An aspartate on one helix of shikimate kinase is the most distinctive residue of this binding site, because the starting design, a 90-residue helical minibinder, gathers a cluster of hydrogen bonds around it. All structures and binding effects described here are computed estimates that only experiments could confirm.

Target sequence: MKNIILIGMPGAGKSTVGVLLAKSMGYDFVDADLVIQKQQGTKLQNIIDDRGLDGFKQAEEQALLSINDKKAIIATGGSAVFSAAGMAHLKENGICVYLRVDEQELIRRLTNIKTRGIACRPGETVAEIIAEREVYYNRYADITIDCLNTTAEQVVGMIMDRIK

Starting binder sequence: SELEKLAEYYIKKGVKLVAKAFGLDKKEAKELEKRFRKLFSKYLKYAIRQFAKIFKKYNVEELEDPELMRKAAMELIKFLMSMELMFGDN

Computed backbone of the complex, before any changes:
């Protein structure tokens, strides 16, 4: 009866896994980014462009707090975990599932900047960003799914096995 | 438009700064340029403001100190990757 809240980095497959999981469980699918856009009457890009990151985070928190769906898979955007109030609200009647992508794979995806012997700092920067996000994902995760070398269908099965 | 010309300026100067600071080859610099262009195409005004802040902080137009060049380049990369990590393509 609890909602399933999907968190994780871009490229973790939150939307694809979320839709498939909703089908398998007979649940609704809610995309928090679409809730933000509906409430604000504009696209996320416009919100950020006009109001900056701070304004976007305020709009995102408002959207998260407004989600009261039941029997739903709730896919969150990459910055949702920075809203303590939003995450607490979602977790009141939800199981938070962290879709974890391998760190080295994320580094490859986010950087085409090869390191020199003494200048691996762009790779270090990606690792620092990932590590910072990981703290937040681990803070809220009830279940962590390692997605290395998995299909979306396999990830759905792993989630269902863990929530029984 | 004036904003698009300003964005082009920041994109080209930003790529040049990062490439010099970290020794990027042609292919790496071109890929970085594509990523900067995608950022500015999505967040034109916001990206301009953030690049302008960093350029002013380090006086990038006249910057010759390699250590400061690396710091300025790192701030541009952190901004790019932070936006990609939070708002990457769905």
């Amino acid at each position: 009866m609890k909602n399933i809240i999907l968190i994780g980095m871009p490229g973790a497959g939150k939307s694809t896994v979320g839709v498939l999981l909703a089908k398998s469980m007979g649940y609704d699918f809610v995309d928090a980014d679409l809730v933000i856009q509906k409430q604000q009457g504009t696209k996320l890009q416009n919100i950020i462009d006009d109001r900056g990151l701070d304004g976007f985070k305020q709009a995102e928190e408002q959207a998260l707090l407004s989600i009261n769906d039941k029997k739903a898979i709730i896919a969150t955007g990459g910055s949702a975990v920075f809203s303590a109030a939003g995450m607490a609200h979602l977790k009141e009647n939800g199981i938070c599932v962290y879709l974890r992508v391998d760190e080295q794979e994320l580094i490859r995806r986010l950087t085409n900047i090869k390191t020199r012997g003494i200048a691996c700092r762009p790779g270090e920067t990606v690792a620092e960003i990932i590590a910072e996000r990981e703290v937040y994902y681990n803070r809220y995760a009830d279940i962590t799914i390692d997605c290395l070398n998995t299909t979306a269908e396999q990830v759905v099965g792993m989630i269902m096995d863990r929530i029984k | 438009s004036e904003l698009e010309k300003l964005a082009e300026y920041y994109i080209k100067k930003g790529v040049k700064l990062v490439a010099k600071a970290f020794g990027l080859d042609k292919k790496e610099a071109k890929e970085l340029e594509k990523r900067f262009r995608k950022l500015f195409s999505k967040y034109l005004k916001y990206a301009i403001r953030q690049f302008a802040k960093i350029f002013k902080k380090y006086n990038v137009e006249e910057l010759e100190d390699p250590e400061l060049m690396r710091k300025a380049a790192m701030e541009l990369i952190k901004f790019l990757m932070s936006m990609e990590l939070m708002f990457g393509d769905n």

That aspartate is target Asp49, which hydrogen bonds to the backbone of binder Leu44, Lys45 and Tyr46 at the start of helix 3. On binder helix 4, Phe87 rests against target Ile48, Leu53 and Phe56, and Leu85 against target Met9, Leu110 and Ile129. Every substitution is in the binder, and each mutant is built from and compared with the baseline, the best design up to that point.

Lys45Asn replaces a helix 3 lysine that contacts target Asp49 and forms a salt bridge with target Asp50. The mutant is predicted to be about as good a binder as the baseline, and it is not kept. The asparagine retains the backbone bond and adds another hydrogen bond to Asp49, which may offset the lost salt bridge. Elsewhere, binder Leu24 meets target Ile118.

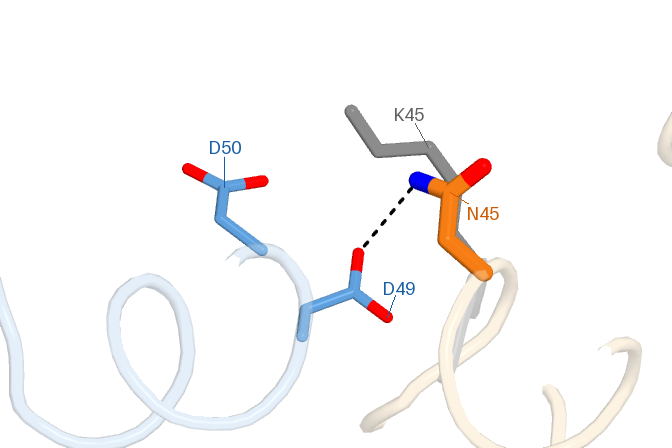
Lys45Asn is shown beside target Asp49 and Asp50, with the old side chain in gray, the new one in orange and target residues in blue. In every panel, a dashed line is a polar contact in that particular model; a bond that most other predictions lack is treated as absent in the text.

Ala21Asp puts a charge on helix 1, where the alanine has no consistent contact with the target. The expectation is that it weakens binding. The mutant cannot be placed reliably on the target, so contacts do not explain the result. Aspartate is a poorer helix former than alanine and may disturb the binder's own fold.

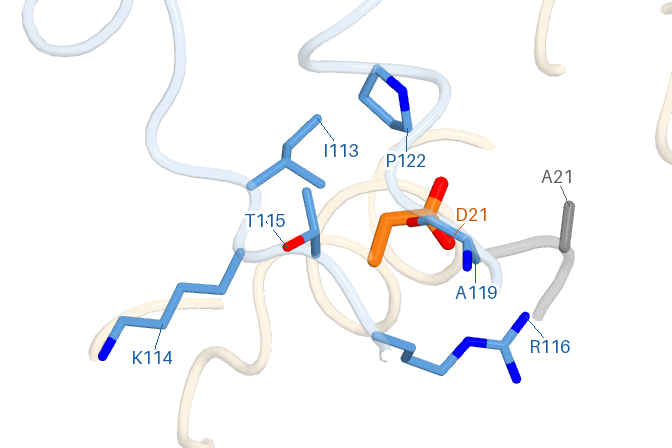
Ala21Asp is overlaid on the baseline pose, with target Ile113, Lys114, Thr115, Arg116, Ala119 and Pro122.

Glu84Val changes a helix 4 glutamate that only grazes target Leu110. With it, the modelled complex seems more tightly bound, and the mutant becomes the baseline. The valine packs against Leu110, neighbouring binder Leu85 gains target Leu106 and Ile130, and binder Glu28 forms a salt bridge with target Arg116. A nonpolar side chain probably suits the edge of this hydrophobic patch better than a carboxylate, which is costly to remove from water.

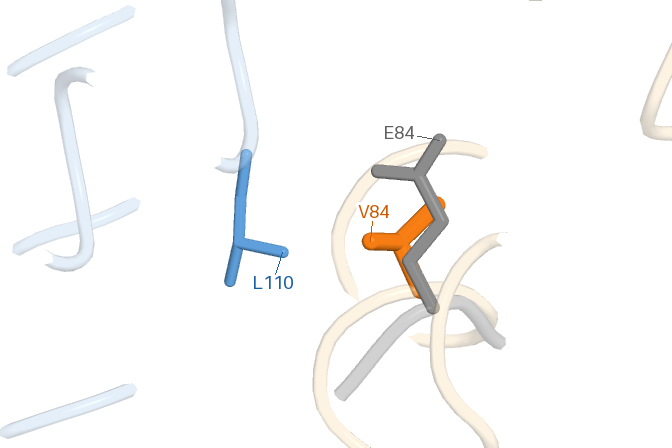
Glu84Val is shown next to target Leu110.

Met74Lys/Val84Glu/Gly88Asp alters a helix 4 methionine lying against target Arg121 and Thr125, the valine on target Leu110, and a loop glycine that skims target Pro10. The combination is predicted to be detrimental to binding. The binder shifts, Lys74 pairs with target Glu128, and Asp88 only brushes target Pro10 and Gly11. Position 84 loses its hold on the target, and binder Leu85 leaves target Leu106. Undoing the favourable valine probably contributes, although the effects of the other substitutions cannot be separated from it.

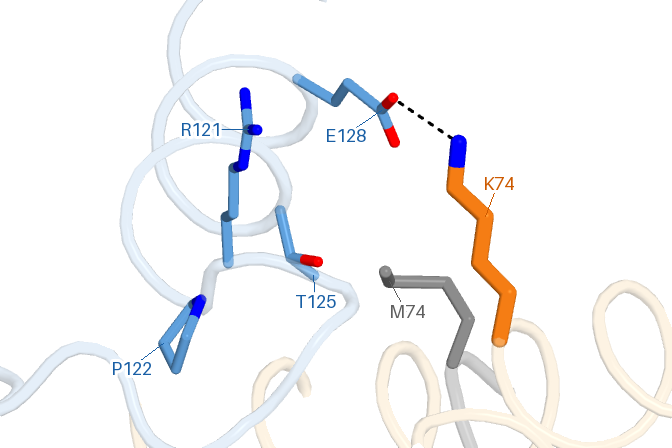
Met74Lys is shown with target Arg121, Pro122, Thr125 and Glu128.

Glu31Asp shortens a helix 2 side chain that touches and hydrogen bonds to target Asn112. This mutant is computed to bind about as well as the baseline, which stays in place. The aspartate still touches Asn112 but loses the hydrogen bond, suggesting that this bond is worth little.

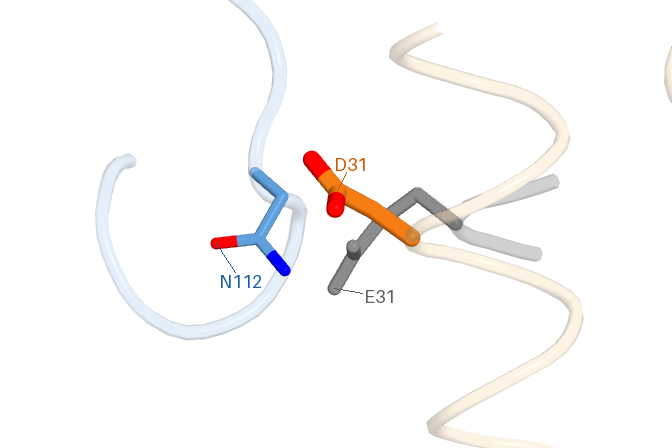
Glu31Asp is shown beside target Asn112.

Glu31Lys/Lys45Glu/Tyr46Ile reverses the charges facing target Asn112 and Asp50, and replaces the helix 3 tyrosine that covers target Ile48, Gly52 and Leu53. It is expected to weaken binding greatly. No dependable bound structure emerges, so any explanation is tentative. Glu45 may be repelled by target Asp49 and Asp50, and a branched isoleucine may fail to cover the surface occupied by a flat ring.

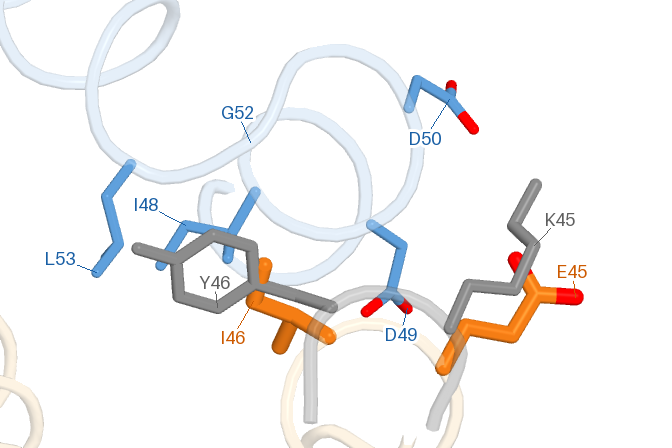
Tyr46Ile and Lys45Glu are shown with target Ile48, Asp49, Asp50, Gly52 and Leu53.

Ser82Met enlarges a helix 4 serine that scarcely reaches target Ile129 and Arg133. The modelled complex seems about as tightly bound as before, and the serine is retained. The methionine reaches target Leu53, and the backbone of binder Lys42 bonds to target Gln45. These gains may be balanced by losses, as binder Glu28, Glu31 and Leu85 give up their respective interactions with target Arg116, Asn112 and Leu106.

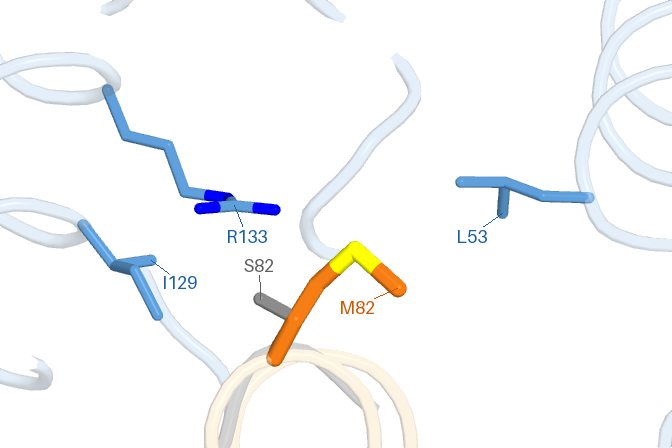
Ser82Met is shown among target Leu53, Ile129 and Arg133.

Lys42Met removes the charge from a helix 2 residue lying against target Gln45. The substitution is predicted to be neutral for binding and is not carried forward. Methionine makes the same contact, which therefore seems not to need a charge. The salt bridge from binder Glu28 and the hydrogen bond from binder Glu31 disappear again without evident cost, so both are probably dispensable.

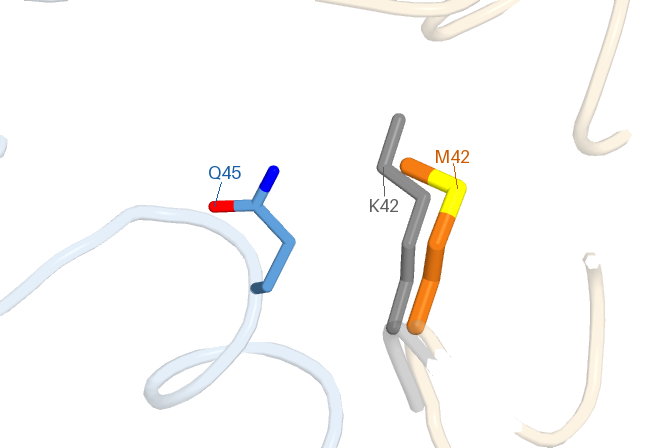
Lys42Met is shown next to target Gln45.

Leu85Tyr exchanges the helix 4 leucine seated among target Leu106, Leu110, Ile129 and Ile130. The mutant is predicted to be a worse binder than the baseline. The tyrosine keeps these partners and adds target Met9 and Val126, so wider contact does not ensure a better fit. Its ring may crowd the pocket, or its hydroxyl may be poorly satisfied in nonpolar surroundings.

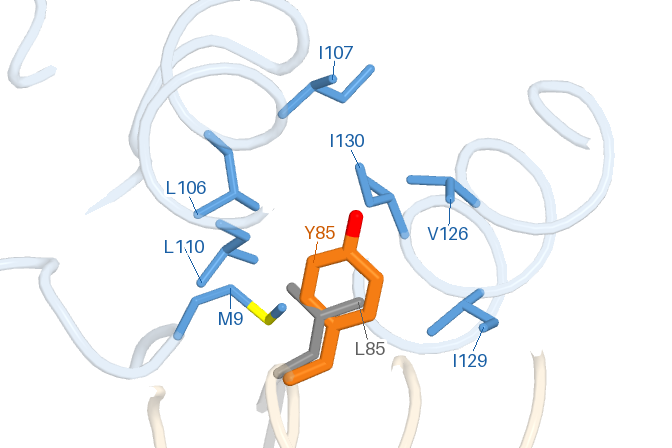
Leu85Tyr is shown with target Met9, Leu106, Ile107, Leu110, Val126, Ile129 and Ile130.

Leu85Ile replaces the same leucine, in the same hydrophobic pocket, with its isomer. The calculations suggest that this weakens binding. The isoleucine keeps target Ile129 but trades Leu106, Leu110 and Ile130 for Met9, Val126 and Arg133. Branching closer to the backbone probably prevents it from filling the space as leucine does. Together with the tyrosine result, this points to a pocket that selects for shape as well as hydrophobicity.

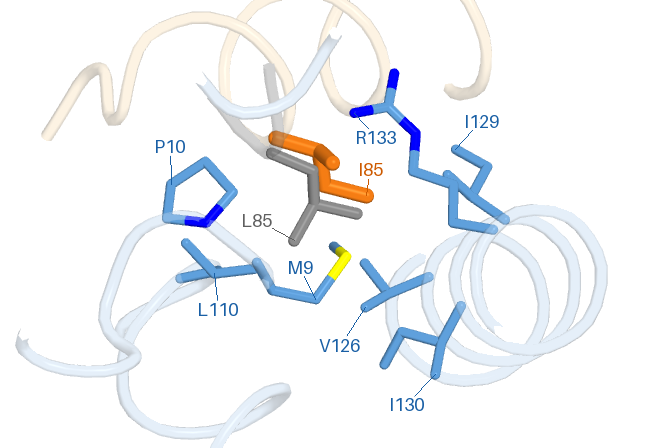
Leu85Ile is shown with target Met9, Pro10, Leu110, Val126, Ile129, Ile130 and Arg133.

Lys42Leu/Met83Gly/Met86Leu changes the lysine on target Gln45 and two helix 4 methionines, of which Met83 lightly touches target Ile48 and Met86 lies against target Leu53 and Ser79. The modelled complex seems far more loosely bound, and the binder finds no well-defined position. Glycine may destabilize helix 4, and leucine may lack the reach of Met86, but no single substitution can be blamed.

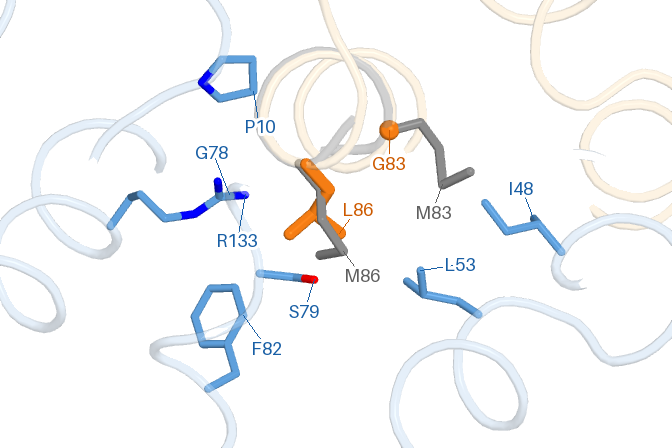
Met86Leu and Met83Gly are shown with target residues including Pro10, Ile48, Leu53, Gly78, Ser79 and Arg133.

Leu44Pro/Tyr46Phe/Ser82Tyr replaces the leucine whose backbone bonds to target Asp49, the tyrosine over target Ile48, Gly52 and Leu53, and the serine near target Ile129 and Arg133. The set is predicted to be beneficial for binding, and it joins Val84 in the new baseline. Pro44 gives up the backbone bond but rests against Asp49, and proline is often well tolerated at the start of a helix. Phe46 preserves the tyrosine's contacts and also packs against Asp49. Tyr82 spans target Leu53, Ile129 and Arg133 and hydrogen bonds to the arginine. This bridge between the two hydrophobic patches is a plausible source of the gain, although the mutant does not isolate it.

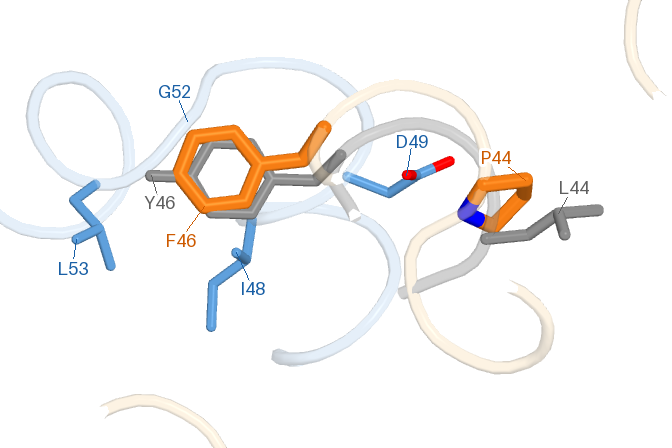
Tyr46Phe and Leu44Pro are shown with target Ile48, Asp49, Gly52 and Leu53.

Lys42Tyr/Phe46Ala/Phe87Trp alters the lysine on target Gln45 and two phenylalanines that share target Ile48 and Leu53, with Phe87 also reaching target Phe56. The mutant is computed to be a far worse binder than the baseline. Tyr42 keeps only a backbone bond to Gln45, Ala46 touches only target Asp49, and Trp87 makes no lasting contact. Binder Tyr82 also loses Leu53 and its hydrogen bond to target Arg133. The likely cause is loss of the aromatic cluster around Leu53, with alanine perhaps too small and tryptophan too bulky.

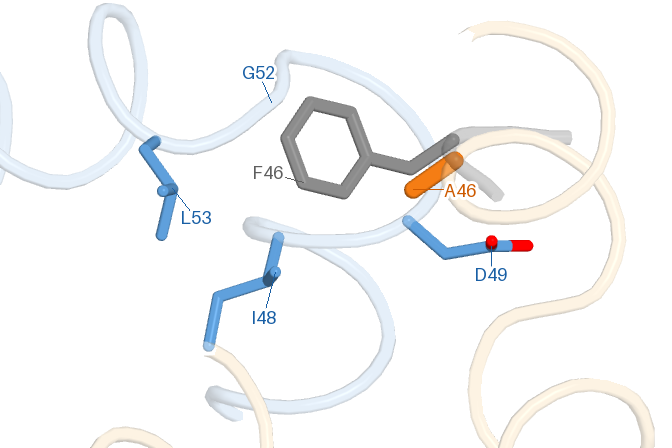
Phe46Ala is shown with target Ile48, Asp49, Gly52 and Leu53.

Glu28Asp/Pro44Ala/Tyr82Phe changes a helix 2 glutamate that now only grazes target Gly117, the proline on target Asp49, and the tyrosine bonded to target Arg133. The expected effect is weaker binding. Asp28 remains marginal, and Ala44 regains the backbone bond to Asp49 in place of the proline's packing. Phe82 holds target Leu53 and Ile129 but loses Arg133. This suggests that the tyrosine hydroxyl matters, in keeping with the lack of gain from methionine there, though removing the proline may also contribute.

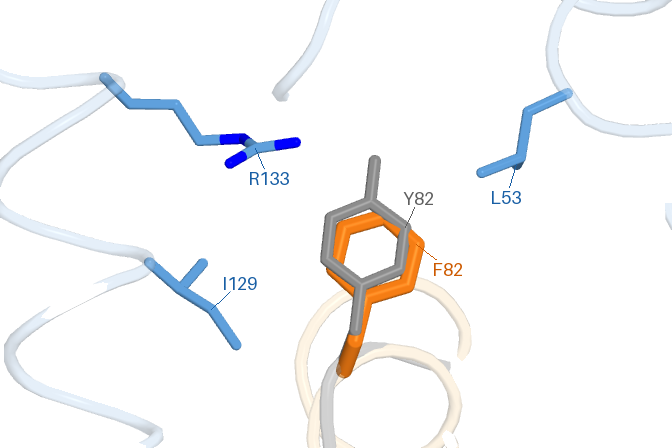
Tyr82Phe is shown among target Leu53, Ile129 and Arg133.

Tyr43Asp/Lys45Ala/Met81Phe replaces a loop tyrosine lying across target Gln45, Ile48 and Asp49, the lysine paired with target Asp50, and a helix 4 methionine on target Pro122. With these substitutions, the predicted complex seems much more loosely bound. Its geometry is too uncertain for new contacts to be assigned. Adding a negative charge and removing a positive one beside the target's aspartates is probably unfavourable, while the part played by Phe81 is unresolved.

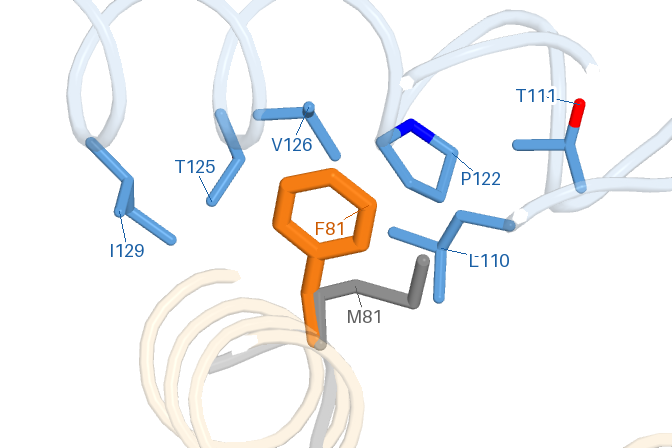
Met81Phe is overlaid on the baseline pose, with target Leu110, Thr111, Pro122, Thr125, Val126 and Ile129.

The best design overall is Leu44Pro/Tyr46Phe/Ser82Tyr/Glu84Val. It is predicted to bind far better than the starting design, and its interface is modelled with confidence.

Final binder sequence: SELEKLAEYYIKKGVKLVAKAFGLDKKEAKELEKRFRKLFSKYPKFAIRQFAKIFKKYNVEELEDPELMRKAAMELIKFLMYMVLMFGDN

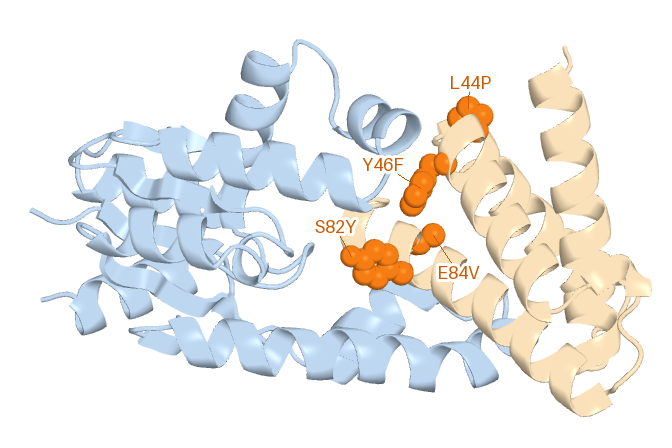
The final complex is shown with the target in pale blue, the binder in pale orange and the side chains that differ from the start as orange spheres.

Against this target, the predictions favour a binder that presents the start of a helix to target Asp49, bonding through the backbone at binder positions 45 and 46, with Tyr43 and Pro44 packed alongside. Lysine and asparagine serve about equally at position 45. Phenylalanines at binder positions 46 and 87 cover the patch around target Ile48 and Leu53, and a tyrosine at 82 links it to target Ile129 and Arg133, although support for these rings and the proline comes from combined substitutions. Single substitutions give firmer support to leucine at 85 over tyrosine or isoleucine, and to valine over glutamate at 84, beside target Leu110. The polar side-chain contacts of binder helix 2 appear to matter little.

The predictions disfavour aspartate at binder position 21. With less certainty about individual causes, they also argue against acidic residues facing target Asp49 and Asp50, loss of the ring at binder position 46, tryptophan at 87, and replacing the methionines at 83 and 86 with glycine and leucine.